# Side-chain swaps in a minibinder for the glycine cleavage system transcriptional activator

The target is the bacterial glycine cleavage system transcriptional activator.

Target sequence: MPLRWRFVAQHVDIGVRYGTGSWPGLTAVKLMGAKMHPVCSPKLLHKQGRLQKPNGQARETLIHGLSMDSHTDFPTWDIWPQKSGVTGVATNRGMRINNSAAVLQAAIQGHGIALARSVIASDDLATGRLVRLFPKITFASPLAYYVVYRADCSGMPKLVAFRDWLLNEATASARKRPH

Starting binder sequence: MVRIEDVDPDEDLQAIFEVDFSGVDPDDPEDLRRAFLRDLRKQFEYRRELSRFESYREYYEEFLRFFRFFFRVFGPR

Structure prediction before any mutation:
């Protein structure tokens, strides 16, 4: 059954949303950041060896995610020259895919280099289906994961306890998984 | 069974938990974990049913990745 925002006795709606942190009528507290990293298949890295340096990226197909194009500050390949110091890279070329999971699948299959959110790619990074390129280069994002709930529910003790538990667990997890 | 005309994509594809605090001690982290995991499983099951419709399949795959990550963070050790 689809859920609507509500408060009923022992049931309180609390959510996790990805966005800028501003939703009318909701309180939003940042749960975890959404840093992005260049990633690719190990097959692509071993095939050429050129991807050890940022300049080598220029010869590989870029995979562009289009699902967040409506957000003005979402990081894209457009900012790669500023981040890496590489010039002459044609960041307007490559594959364009409108779904974040499909972007990662294309990268896993060795079709090119993608920008990945750590949360979405975490299993593929842990299992080695994807590897991070240029570990010292990260893309800051204005988008993050937020705990959200109705603003008029902010004084509810059990909601506050549950929210704080989520925040503490996320912080503890980040300390154990610094990558 | 979920019917496609009953689905609101803008609201149904967000992770909204209906946490049942009945019998939950808010000072006991394991009670909070149990309540969270119960609702997370409901969200997974709902979205799996939605994935039967082609227009929602890509959202299910994205939620599945969120679910695996969140289970690693908030699940039992």

All structures and binding outcomes here are computed predictions, not measurements.

## F69->D

Computed binding goes down sharply from the starting design, which remains the reference. In helix 3, the binder's F69 rests against target M32, V119 and S122; with aspartate, the model cannot place the binder reliably. A short, charged side chain probably suits this largely nonpolar patch poorly.

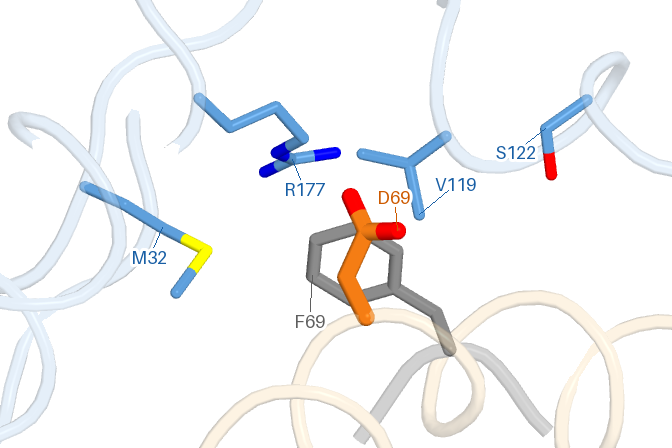
F69->D beside target M32, V119 and S122, with the old side chain gray, the new one orange and target residues blue. Each close-up shows one of several predicted models, with close polar atoms joined by dashes; the text goes by what most predictions agree on, which may be fewer bonds.

## Q14->K/L32->I

Predicted affinity is lower, and both swaps are dropped. In helix 1, binder Q14 hydrogen-bonds to target R17, whereas lysine only grazes R17 and Y18, perhaps because the positive charges repel. In helix 2, isoleucine keeps leucine's packing against target F162 and W165, but binder R33 loses its salt bridge to target E169. Either swap could be responsible.

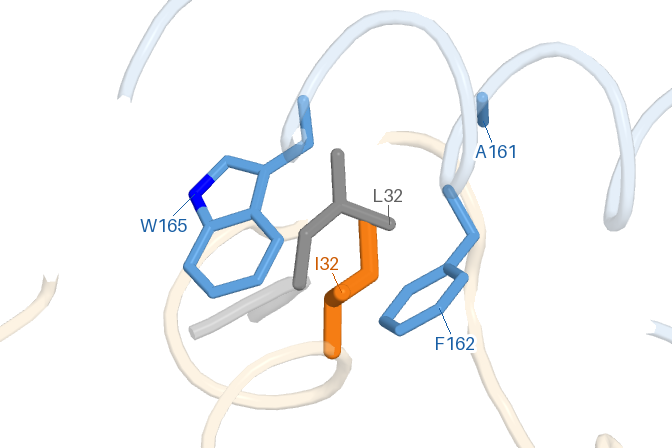
L32->I beside target A161, F162 and W165.

## P29->W/F74->W

This mutant is far less likely to bind, by the model, and the reference stands. Binder P29 in helix 2 only brushes target W165, while binder F74 in helix 3 lies against target W165, L166 and E169. The mutant has no dependable bound structure. Two bulky rings may crowd this target helix, though the pair cannot show which costs more.

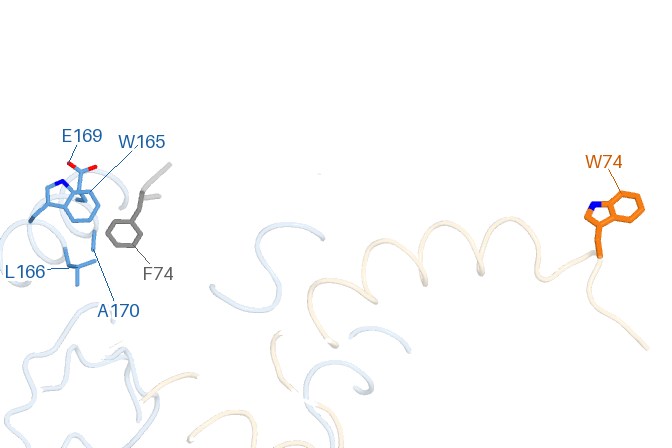
F74->W, laid onto the earlier design's pose, beside target W165, L166, E169 and A170.

## Q43->Y

Computed binding is about level, so the swap is not kept. Neither side chain at this helix 2 position touches the target steadily, which fits the outcome. Elsewhere, binder E58 trades packing for a backbone hydrogen bond with target N99, and binder F74 reaches target L31.

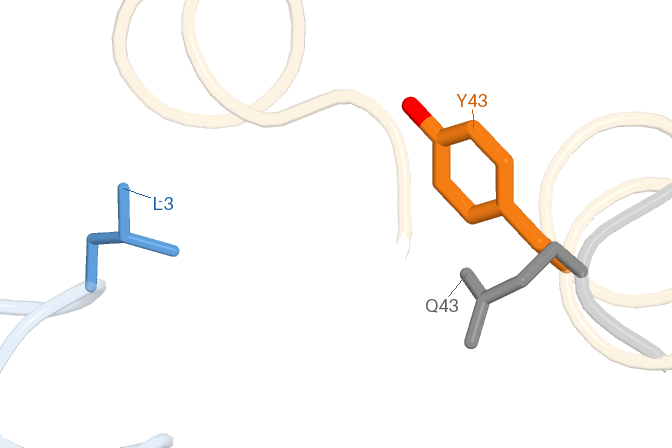
Q43->Y with target L3.

## Y46->V

The mutant is expected to be a weaker binder and is set aside. Binder Y46, in helix 2, has no lasting target contact, and the mutant's placement is uncertain, so contacts do not explain the loss. Valine, smaller and less suited to helices, might unsettle the binder's own fold.

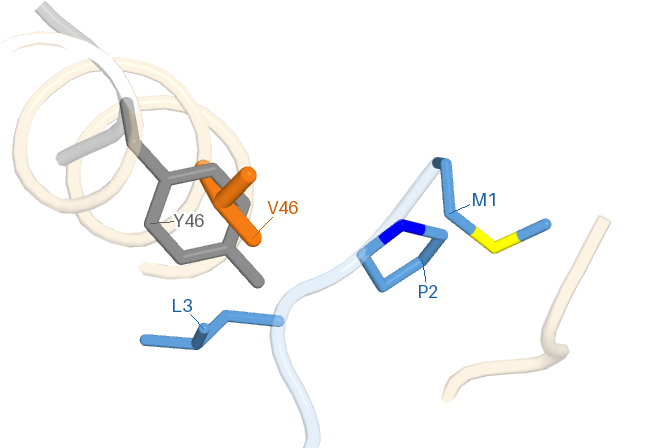
Y46->V with target M1, P2 and L3.

## F74->W

Predicted affinity is lower with this swap alone, and phenylalanine stays. Its fit against target W165, L166 and E169 gives way to an uncertain binding mode, suggesting that tryptophan is too large here. The drop is smaller than for P29->W/F74->W, so P29->W probably adds a penalty in that pair.

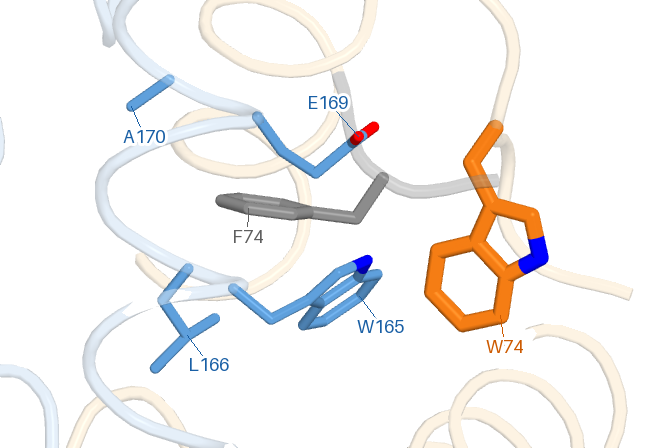
F74->W, overlaid on the earlier design's pose, with target W165, L166, E169 and A170.

## Y46->F/E58->S

Computed binding hardly moves, and neither swap is carried forward. The binder shifts on the target, and its new F46 meets target F7. In helix 3, serine keeps glutamate's packing against target N99 and adds a hydrogen bond, while binder D20 loses contact with target H11. Read alongside Y46->V, this hints that the ring at binder position 46 matters more than its hydroxyl.

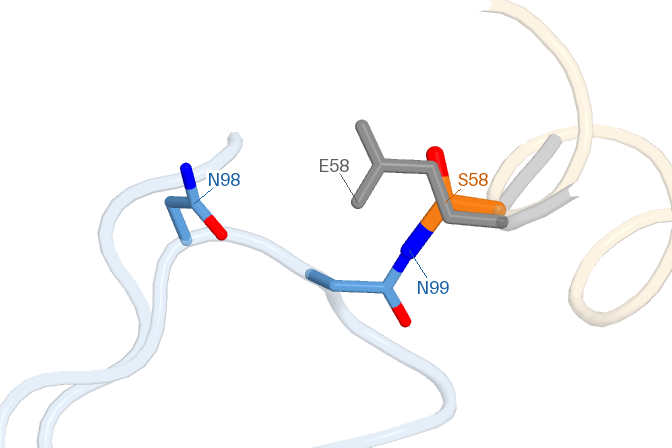
E58->S beside target N98 and N99.

## E18->Y/F36->H

By the model, this mutant is less likely to bind, so the reference holds. On the binder's strand, E18 forms a salt bridge with target R6 and touches H11; tyrosine instead lies against target F7, V12 and G15. In helix 2, histidine keeps phenylalanine's contacts with target F162 and W165 but loses L166. The cost could come from the missing salt bridge, a polar ring on a hydrophobic surface, or both.

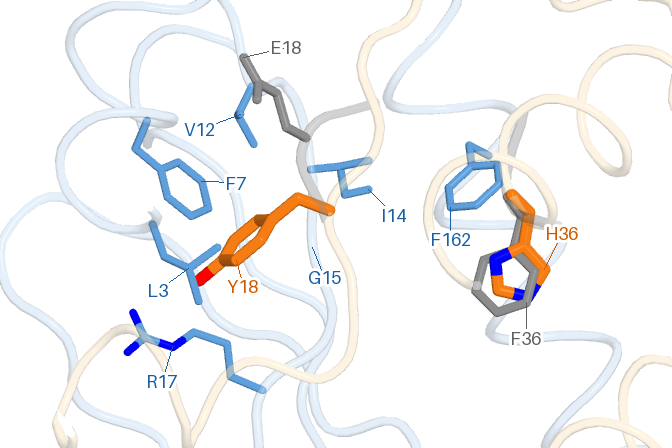
E18->Y/F36->H, with the old binder laid onto the new pose, near target F7, V12, G15 and F162.

## F71->V

Computed binding goes up, and this mutant becomes the reference. Neither residue at this helix 3 position holds a steady target contact, although binder I16 now packs against target Y145. The effect appears indirect: a smaller side chain may let the binder settle differently.

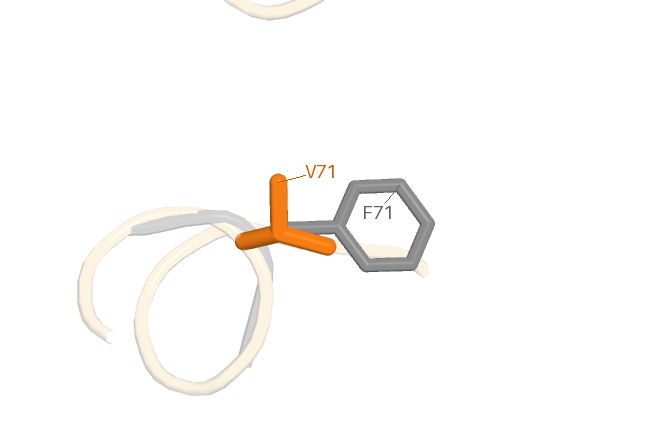
F71->V, with no target residue near enough to draw.

## E18->D

Predicted affinity is essentially unchanged, and glutamate stays. In the current reference, binder E18 only skims target I14 and G15. Aspartate touches target V12 and forms a salt bridge with target R17. Binder E58 also gains a hydrogen bond to target N99, but binder D20 stops packing against target H11, so the changes may offset each other.

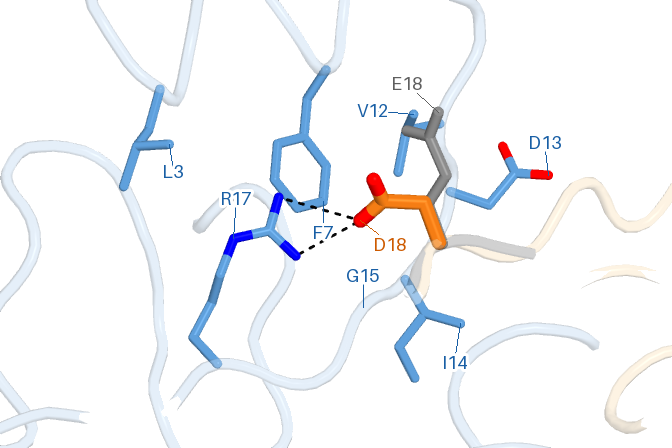
E18->D near target V12, I14, G15 and R17.

## D20->N/F69->V

A weaker binder is expected, and the pair is discarded. The binder's loop residue D20 hydrogen-bonds to and packs against target H11, whereas asparagine scarcely reaches H11 or D13. Valine at binder position 69 keeps target V119 but loses M32 and S122. Together with F69->D, this suggests that the patch prefers a large nonpolar side chain, though the loop swap may share the blame.

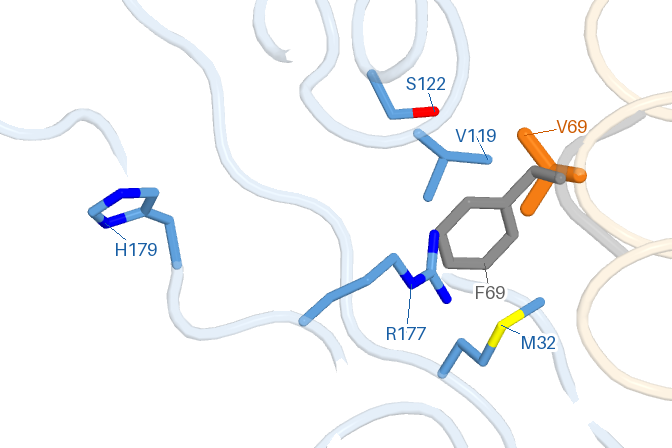
F69->V near target M32, V119 and S122.

## F21->L

Predicted affinity is much higher, and the swap joins F71->V in the reference. In the loop after the binder's strand, phenylalanine contacts target I14, K158, L159 and F162. Leucine keeps all but L159 and adds a backbone hydrogen bond to target K158, while binder V24 loses its own. Farther away, binder E18 gains target W5, and binder F74 trades target W165 for M32. A smaller side chain that is still hydrophobic may seat the loop better.

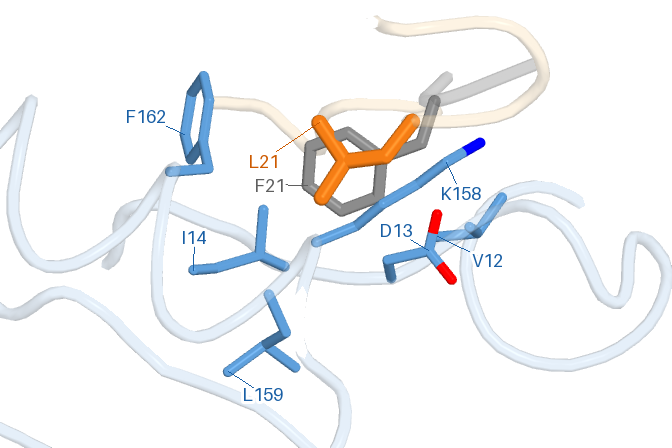
F21->L among target I14, K158, L159 and F162.

## F17->A/F66->I

The model makes this mutant more likely to bind, and both swaps enter the reference. On the binder's strand, alanine gives up the ring's packing against target V16 but preserves the backbone hydrogen bond with it. In helix 3, binder F66 leans on target Y145, whereas isoleucine only grazes target V119, I120 and Y145.

Meanwhile, target R17 gains a salt bridge and a backbone hydrogen bond from binder E11, plus a hydrogen bond from binder Q14. Removing bulk may help helix 1 engage, but neither swap can be credited alone.

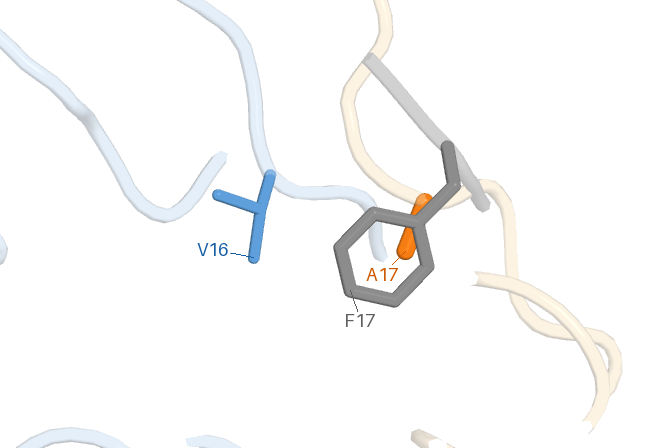
F17->A beside target V16.

## R77->N

Computed binding stays about the same, so arginine is retained. At the binder's C-terminus, R77 forms a salt bridge with target E169, while asparagine merely brushes target K176. A salt bridge at a chain end, probably mobile and exposed to water, seems to contribute little.

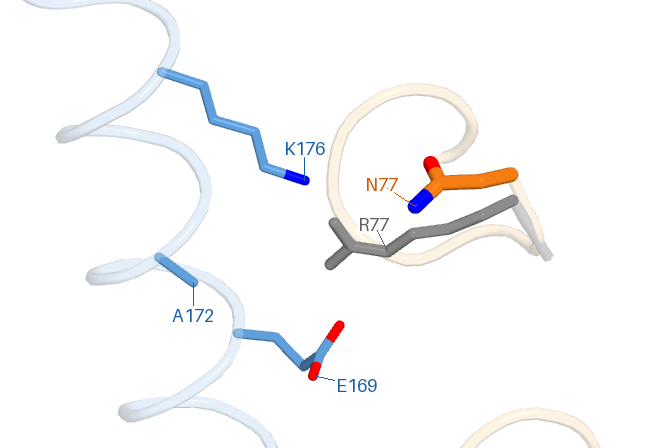
R77->N near target E169, A172 and K176.

## A35->G

Predicted affinity is similar, and the reference is unchanged. In helix 2, binder A35 makes only glancing contact with target F162, and glycine has no steady partner. Binder V19 gains packing against target I14. The lost methyl group appears marginal to the interface.

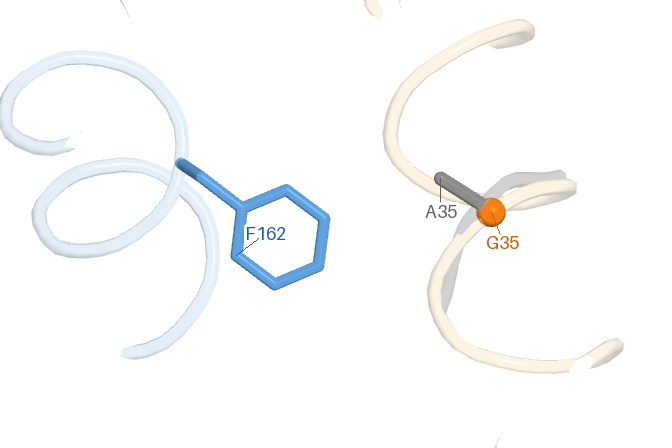
A35->G beside target F162.

## The design with F17->A/F21->L/F66->I/F71->V

This is the best design overall, and it is expected to be a far stronger binder than the start. Its interface is modelled with confidence.

Final binder sequence: MVRIEDVDPDEDLQAIAEVDLSGVDPDDPEDLRRAFLRDLRKQFEYRRELSRFESYREYYEEFLRIFRFFVRVFGPR

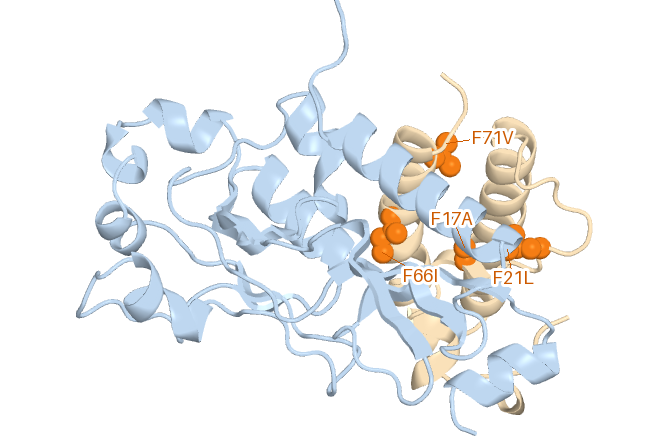
The whole final complex, with the target pale blue, the binder pale orange and side chains that differ from the start as orange spheres.

## What the target wants from a binder

The predictions favor a binder strand, around positions 16 to 19, that pairs backbone to backbone with target D13, I14 and V16. Alanine suffices at binder position 17, at least alongside I66, and leucine is much preferred to phenylalanine at position 21.

Hydrophobic side chains carry much of the remaining modelled interface. Binder L32, F36 and F74 cover the target helix bearing F162, W165 and L166, while binder F69 covers target M32 and V119. Polar partners surround them: binder E11 and Q14 meet target R17, and binder R33, E62 and R65 pair with target E169, R117 and D124, respectively. Away from steady contact, the model prefers valine to phenylalanine at binder position 71 and appears to want an aromatic ring at 46.

The predictions argue against aspartate at binder position 69, tryptophan at 74 and valine at 46. Lysine at 14, tryptophan at 29, histidine at 36 and valine at 69 are also suspect, though each appears only in a paired swap.